Designing a nanobody against the molybdopterin synthase sulfur carrier subunit

This site on the bacterial molybdopterin synthase sulfur carrier subunit poses a mixed chemical problem. A strand, a loop and a helix present backbone groups, hydrophobic side chains and charges of both signs, and a binder must repay whatever water it strips from the polar groups.

Target sequence: MIAVRFFASLRDAVGTAGLDLGSSRMPADLDGLLCVLRERLDGEAYAAITGASVRIAVNQTLVEGNAALTAGDEVAFLPPVSGG

Starting nanobody sequence: QVQLQESGGGLVQAGGSLRLSCAASGSISSINVMGWYRQAPGKQRELLASIDDKDFEIYADSVKDRFTISRDNAKNTVYLQINSLKPEDTAVYYCNSRDPRSRDDEDNYWGQGTQVTVSS

Predicted structure:
């Protein structure tokens, strides 16, 4: 299972604070996770979480690029922190 | 063109269960991902669960232990088992179908919705 969490304004944009991905076909990396989310979220929600200023953390550590994922990982989408 | 028909809603007491059904018809070869959403009055529509044509399920964290999505490909039908219902689960529940290869919002198909009302 991969747990996905959305913080602050991203919760409203997605309509939930989090999604849990079933264990049968977990994505192997962040690119795979984004493909799943693109398929499952509406266009406005997906655009919000993939905005240029949105940061991603895996197990509470900010990552860059295509990080690998394993069962039990938590992936957090963090909105921009700057005022604008 | 895809048509979706939800059924199985109704009035249920807190702690109860319902099984919602969504039958798909029309251009069913374009149906790859099916999902369940709900919308209570004055609230945003929220994604509850989604399943693809390989039975890969995702769940909203708030409902993952109480709701189960499943699919019967022979009947082109998706189900949502909703257990341990609470008054805050009161909403119209909508079935959704999307083609993951297409533009997101233009290739979304929605049913008319089925009302679930949970009394205390």
């Amino acid at each position: 299972m991969i747990a996905v969490r959305f913080f602050a304004s991203l919760r409203d944009a997605v309509g939930t604070a989090g999604l849990d991905l079933g264990s049968s076909r977990m994505p192997a990396d962040l690119d795979g996770l984004l493909c799943v989310l693109r398929e499952r979220l509406d266009g406005e929600a997906y655009a919000a979480i993939t905005g240029a200023s949105v940061r991603i953390a895996v197990n509470q550590t900010l990552v860059e690029g295509n990080a690998a994922l394993t069962a039990g990982d938590e992936v957090a989408f963090l909105p921009p922190v700057s005022g604008g | 063109q895809v048509q979706l028909q939800e059924s199985g809603g109704g009035l249920v007491q807190a702690g109860g269960s319902l099984r919602l059904s969504c039958a798909a018809s029309g251009s069913i070869s374009s149906i790859n991902v099916m999902g369940w959403y709900r919308q209570a009055p004055g609230k945003q529509r929220e994604l509850l669960a989604s399943i693809d044509d390989k039975d890969f399920e995702i769940y909203a964290d708030s409902v993952k232990d109480r709701f189960t999505i499943s699919r019967d490909n022979a009947k082109n039908t998706v189900y949502l088992q909703i257990n341990s219902l609470k008054p805050e689960d009161t909403a119209v529940y909508y079935c959704n179908s999307r083609d993951p290869r297409s533009r997101d919002d233009e290739d979304n198909y929605w049913g008319q919705g089925t009302q679930v009302t949970v009394s205390s």

Residues are numbered sequentially along each chain, not by an antibody scheme. All structures and binding effects here are computed, not measured. Each design mutates the best binder so far, the incumbent, and is compared with it.

Problem: Is Lys54Trp, in CDR2, a predicted upgrade or downgrade for binding?

Solution: A large downgrade. The binder's Lys54 lies against target Arg25 and hydrogen-bonds to it through the backbone. With tryptophan the model finds no reliable binding mode, perhaps because a rigid, bulky ring cannot fit where a flexible chain does.

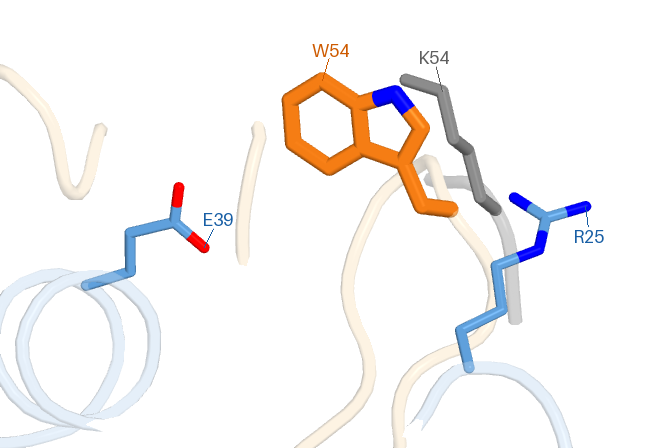
Lys54Trp overlaid on the earlier pose near Arg25 and Glu39, with the old side chain gray, the new one orange and target residues blue. The close-ups each come from a single predicted structure, whose polar contacts are dashed; only those that persist from model to model count as bonds in the text.

Problem: Does Asp52Pro, in CDR2, gain or lose predicted affinity?

Solution: It loses heavily. The binder's Asp52 rests on target Arg40 and forms a salt bridge with it, despite the like charge of nearby Glu39. Proline removes the carboxylate and constrains the backbone, and either could explain why no convincing complex forms.

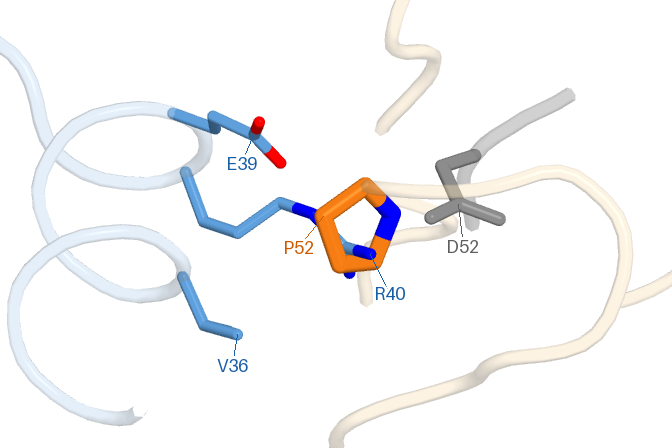
Asp52Pro overlaid on the earlier pose near target Val36, Glu39 and Arg40.

Problem: Is Tyr59Val, in CDR2, expected to favour or disfavour binding?

Solution: It favours binding and becomes the incumbent. Valine keeps tyrosine's backbone hydrogen bond with target Asp20, and binder Leu47 gains one with target Gly15. The smaller side chain may let the chains settle together better.

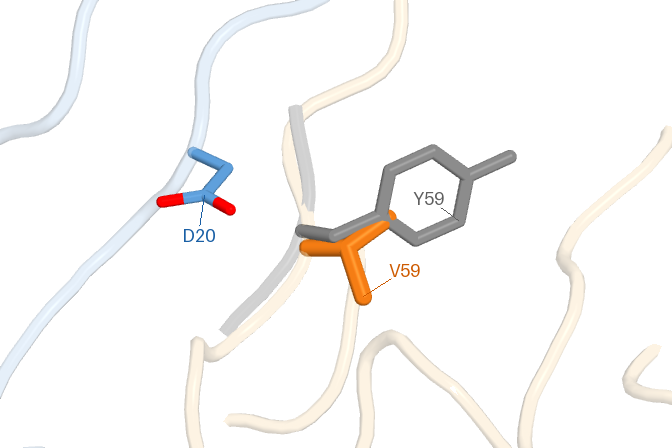
Tyr59Val beside target Asp20.

Problem: Is Arg98Ala, in CDR3, predicted to bind more tightly than the incumbent?

Solution: No, far more weakly. The binder's arginine hydrogen-bonds to the backbone of target Leu41 and touches Asp42. Alanine has neither the reach nor the donor groups, which probably explains the lack of a dependable pose.

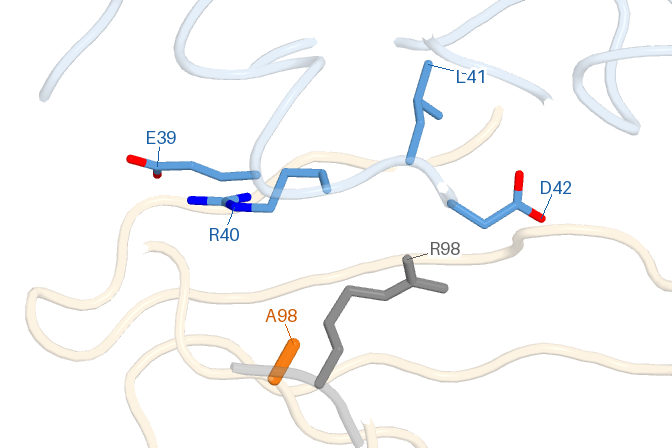
Arg98Ala near target Glu39, Arg40, Leu41 and Asp42.

Problem: Does Phe56Thr, in CDR2, model as an upgrade or a downgrade?

Solution: A downgrade. The binder's phenylalanine covers target Leu21, Gly22, Arg25 and Val36. Threonine retains only the backbone hydrogen bond to Arg40 and is presumably too small to cover this patch.

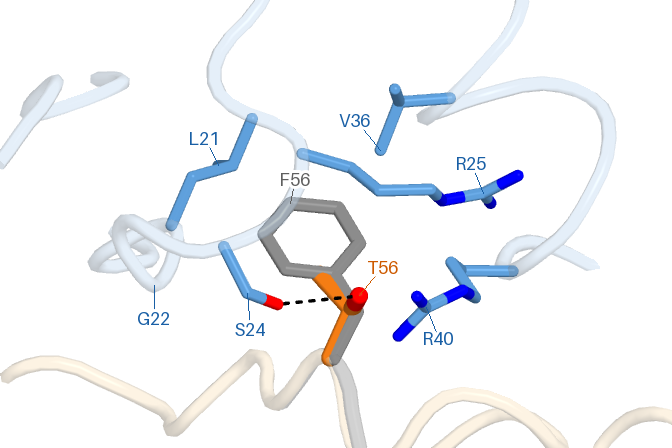
Phe56Thr among target Leu21, Gly22, Arg25, Val36 and Arg40.

Problem: Do Asp52Glu and Ile58Phe in CDR2, with Asp104Asn in CDR3, raise or lower predicted affinity?

Solution: They lower it sharply, leaving no credible pose. In the incumbent, Asp52 bridges target Arg25 and Arg40, Ile58 nestles against target Leu19, Leu21 and Arg40, and Asp104 has no lasting partner. A longer acid or a larger hydrophobe could crowd the site, but their effects cannot be separated.

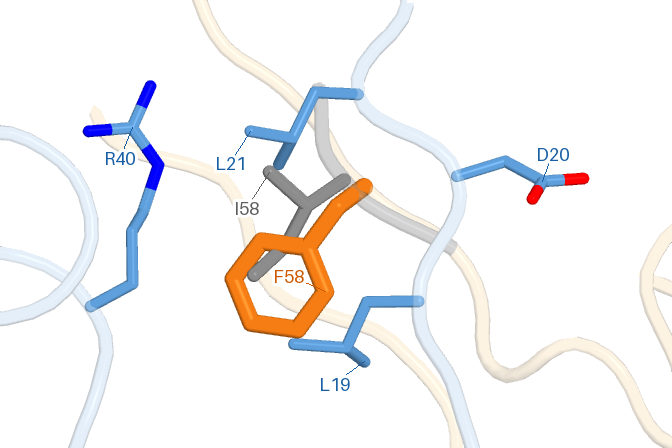
Ile58Phe near target Leu19, Asp20, Leu21 and Arg40.

Problem: Does the model suggest that Pro100Phe, in CDR3, favours or disfavours binding?

Solution: It does neither, and the incumbent stays. Both side chains lean on target Glu39, and the aromatic ring finds no additional partner.

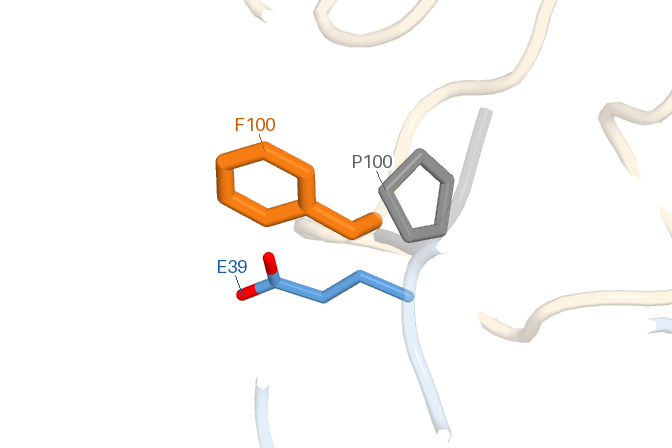
Pro100Phe beside target Glu39.

Problem: Do Asp52Asn, Glu57Pro and Pro100Asp together tighten predicted binding?

Solution: No; it is much weaker, with no trustworthy pose. Asn52 lacks the charge that pairs with the target's arginines, Pro57 constrains a CDR2 backbone that bonds with target Gly22, and Asp100 brings an acid toward target Glu39. Any of these could contribute.

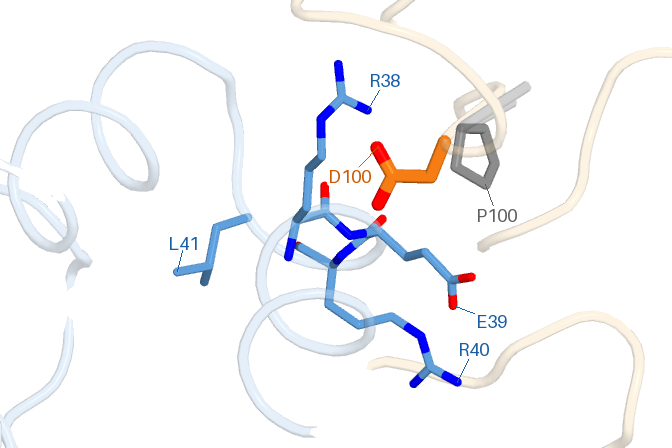
Pro100Asp overlaid on the earlier pose near target Arg38, Glu39, Arg40 and Leu41.

Problem: Is Ile51Thr, in CDR2, a computed upgrade or downgrade?

Solution: Neither; it is a sideways move and is not kept. Both residues only graze target Arg40. Binder Asp55 gains a backbone hydrogen bond to target Ser24, without evident benefit.

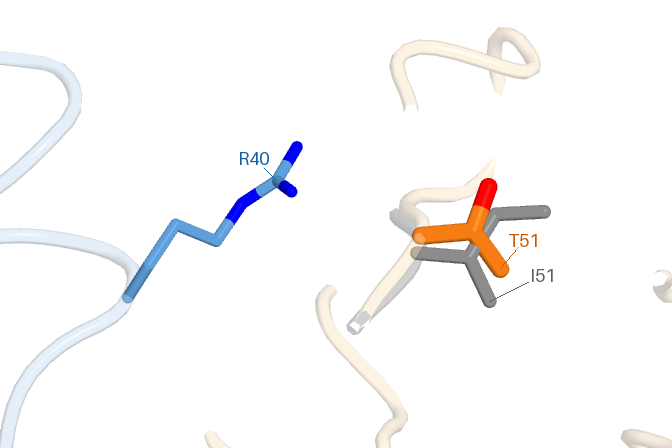
Ile51Thr near target Arg40.

Problem: Is Phe56Asp expected to gain or lose affinity?

Solution: It loses affinity. Aspartate keeps the backbone bond to target Arg40 and adds a hydrogen bond to Ser24, while binder Arg45 gains a salt bridge with target Asp42. These apparently cannot replace the ring's lost packing.

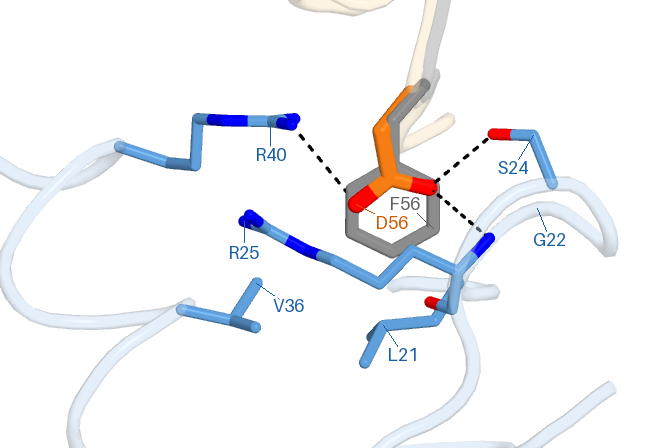
Phe56Asp among target Leu21, Ser24, Arg25, Val36 and Arg40.

Problem: Does Phe56Tyr favour or disfavour predicted binding?

Solution: It favours binding and becomes the incumbent. Tyrosine no longer lies on target Leu21, but still covers Gly22, Arg25 and Val36 and keeps the backbone bond to Arg40. Its hydroxyl adds a hydrogen bond to the Gly22 backbone, likely helping because it supplements the ring's packing.

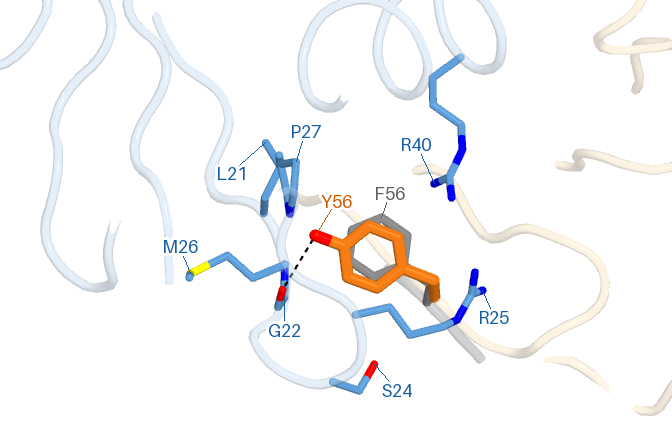
Phe56Tyr among target Gly22, Arg25, Met26 and Arg40.

Problem: Is Arg98Lys modelled to bind more tightly than the incumbent?

Solution: No, binding is essentially unchanged, and the incumbent stays. Arginine's hydrogen bonds to the target backbone at Glu39 and Leu41 give way to a lysine salt bridge with target Asp42. Either long, positive side chain seems to serve.

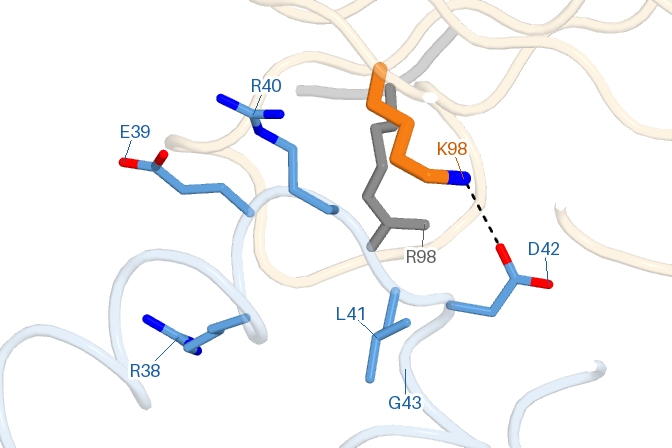
Arg98Lys near target Glu39, Leu41 and Asp42.

Problem: Are Ile58Val, Arg98Lys and Pro100Leu together a predicted upgrade or downgrade?

Solution: An upgrade, and all three are carried forward. Val58 preserves the packing on target Leu19, Leu21 and Arg40, and Leu100 that on Glu39. Position 98 shifts its hydrogen bonding from the target backbone at Glu39 and Leu41 to that at Arg38, while binder Asp52 stops packing against Arg40. These contacts do not explain the gain, and no single mutation can be credited.

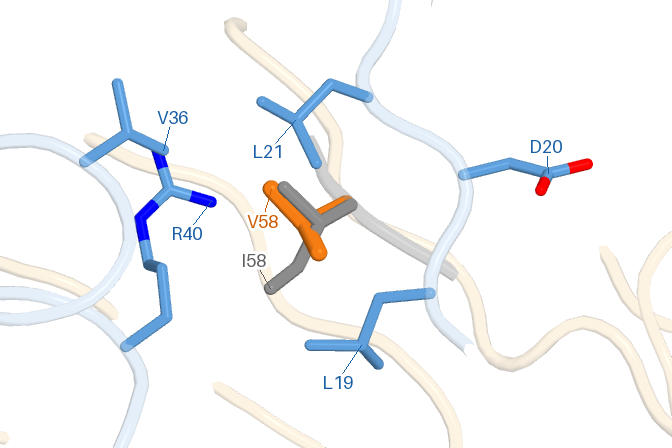
Ile58Val near target Leu19, Leu21, Val36 and Arg40.

Problem: Does Val59Pro gain or lose computed affinity?

Solution: It loses a great deal, and no well-defined complex remains. The binder's Val59 pairs backbone to backbone with target Asp20. Proline has no amide hydrogen and fits strands poorly, so it probably breaks that pairing.

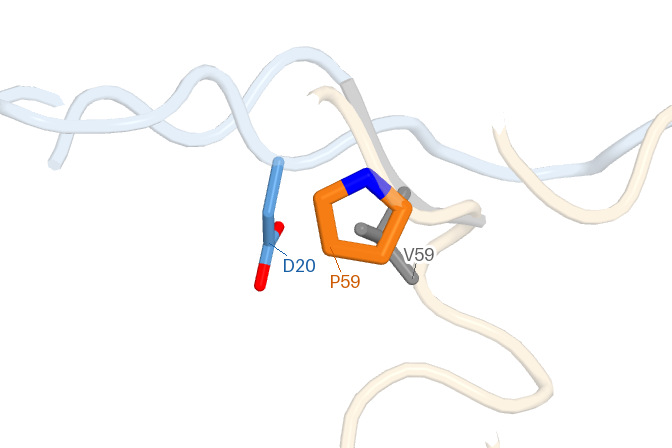
Val59Pro overlaid on the earlier pose beside target Asp20.

Problem: Is Asp55Pro, in CDR2, predicted to favour or disfavour binding?

Solution: It disfavours binding. Aspartate only brushes target Ser24, and proline brushes Ser24 and Arg25. Binder Asp52 regains packing on target Arg40 but loses its Arg25 salt bridge, and binder Lys98 loses its bond to target Arg38. The stiffer loop may displace these contacts.

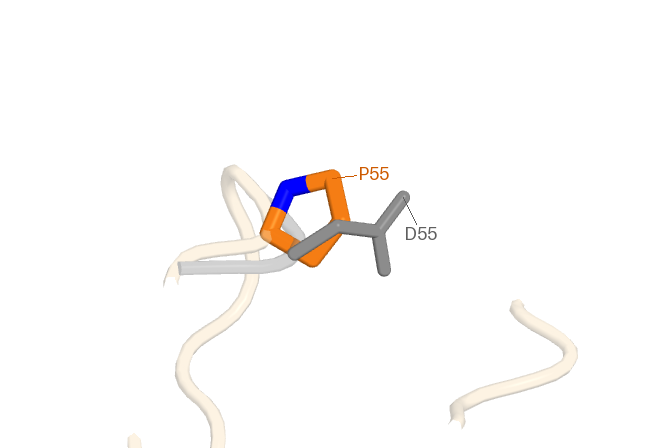
Asp55Pro, with no target residue close enough to be drawn.

Problem: Is Asp52Tyr expected to bind more tightly than the incumbent?

Solution: No, far more weakly. The salt bridges to target Arg25 and Arg40 vanish and the binder docks differently, with tyrosine against target Phe7, Leu78 and Val81 and hydrogen-bonded to the Pro79 backbone. These contacts probably reflect loss of the original fit more than a useful second site.

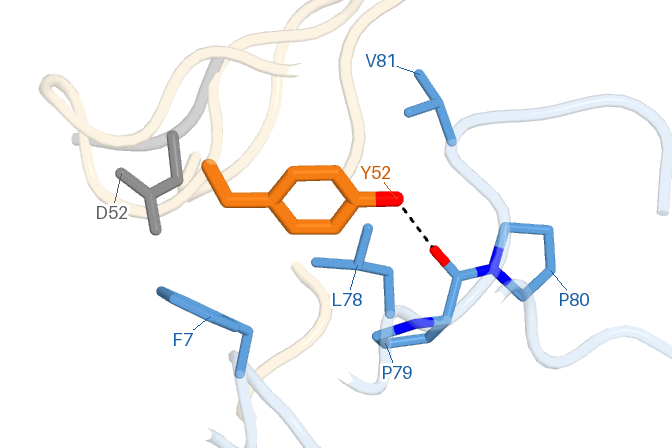
Asp52Tyr, with the old binder overlaid on the new pose, near target Phe7, Leu78, Pro79 and Val81.

Problem: Do Val33Phe in CDR1, Val59Tyr and Leu100Arg model as an upgrade or a downgrade?

Solution: A large downgrade. Phe33 extends valine's contact with target Arg40 to Glu39, and Tyr59 keeps the Asp20 bond while touching target Gly22, but Arg100 scarcely reaches Glu39. Binder Tyr56 loses its hold on Gly22, and binder Asp52 its bridge to Arg25, despite new contacts with target Arg25, Pro27 and Arg40. Added bulk may shift CDR2, though no one mutation can be blamed.

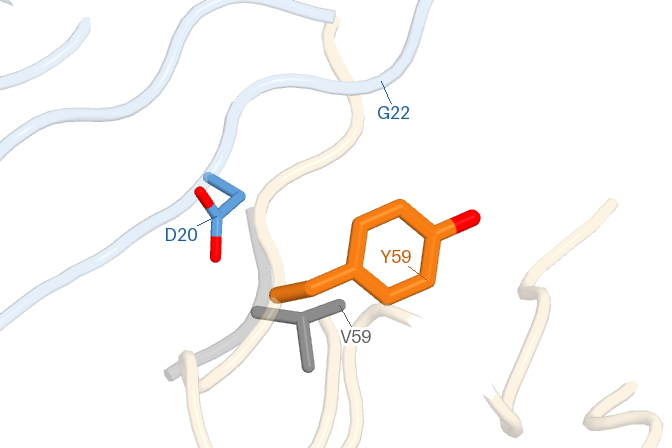
Val59Tyr near target Asp20 and Gly22.

Problem: Does Asp52Ser gain or lose predicted affinity?

Solution: It loses heavily, and no reliable pose emerges. Serine is small and polar but cannot form salt bridges with target Arg25 and Arg40. Since crowding is unlikely, this points to the missing charge.

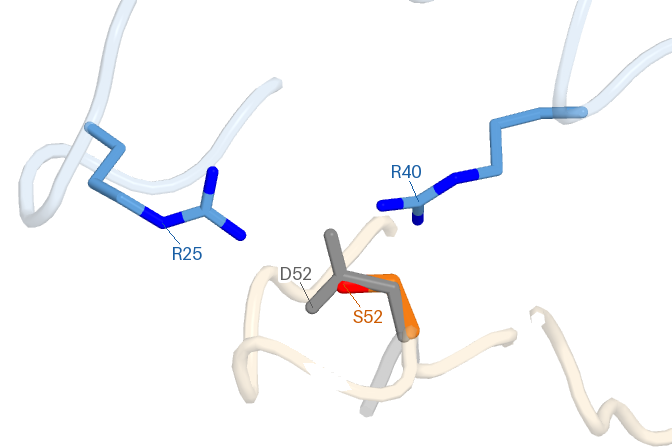
Asp52Ser overlaid on the earlier pose near target Arg25 and Arg40.

Problem: Do Asp52Trp, Tyr56Asp and Glu57Leu together favour or disfavour modelled binding?

Solution: They strongly disfavour it, and the model cannot place the binder with confidence. The design gives up the acid that pairs with the target's arginines and the ring covering target Gly22, Arg25, Met26 and Val36. Leucine could in principle keep Glu57's backbone bond with Gly22, but the individual effects are unresolved.

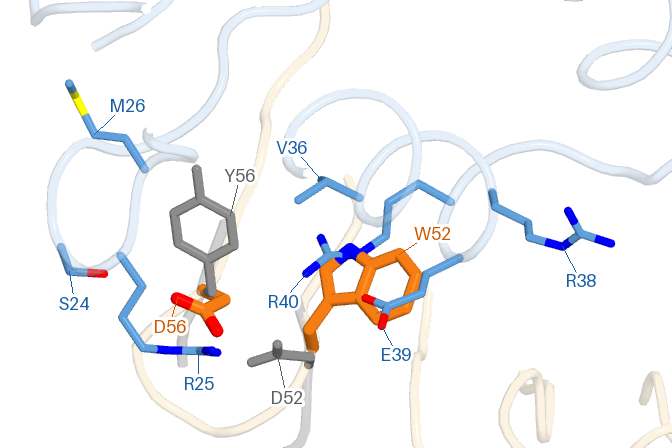
Tyr56Asp and Asp52Trp overlaid on the earlier pose near target Arg25, Met26, Val36 and Arg40.

The best design carries Phe56Tyr, Ile58Val, Tyr59Val, Arg98Lys and Pro100Leu. It has a confidently modelled interface and is predicted to bind far better than the starting nanobody.

Final sequence: QVQLQESGGGLVQAGGSLRLSCAASGSISSINVMGWYRQAPGKQRELLASIDDKDYEVVADSVKDRFTISRDNAKNTVYLQINSLKPEDTAVYYCNSKDLRSRDDEDNYWGQGTQVTVSS

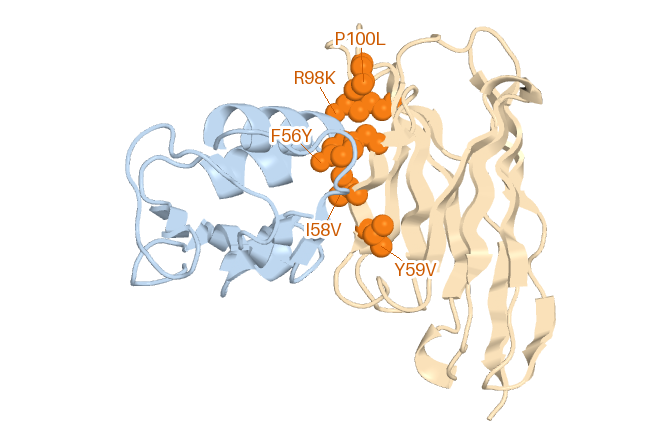
The final complex, with the target pale blue, the binder pale orange and side chains that differ from the start as orange spheres.

The predictions favour a binder led by CDR2, with aspartate at 52 pairing with target Arg25 and Arg40, and an aromatic ring at 56, preferably tyrosine bonding to target Gly22. The binder's backbone at 57 and 59 pairs with target Gly22 and Asp20, with valine preferred to tyrosine at 59, while a modest aliphatic side chain at 58 covers target Leu19 and Leu21. Framework Asp61 and Lys64 add salt bridges to target Arg5 and Asp20, though neither is tested by mutation. In CDR3, position 98 appears to need arginine or lysine, whereas 100 accepts several nonpolar residues. The predictions weigh against replacing Asp52, tryptophan at 54, proline at 55 or 59, small polar residues at 56 and alanine at 98.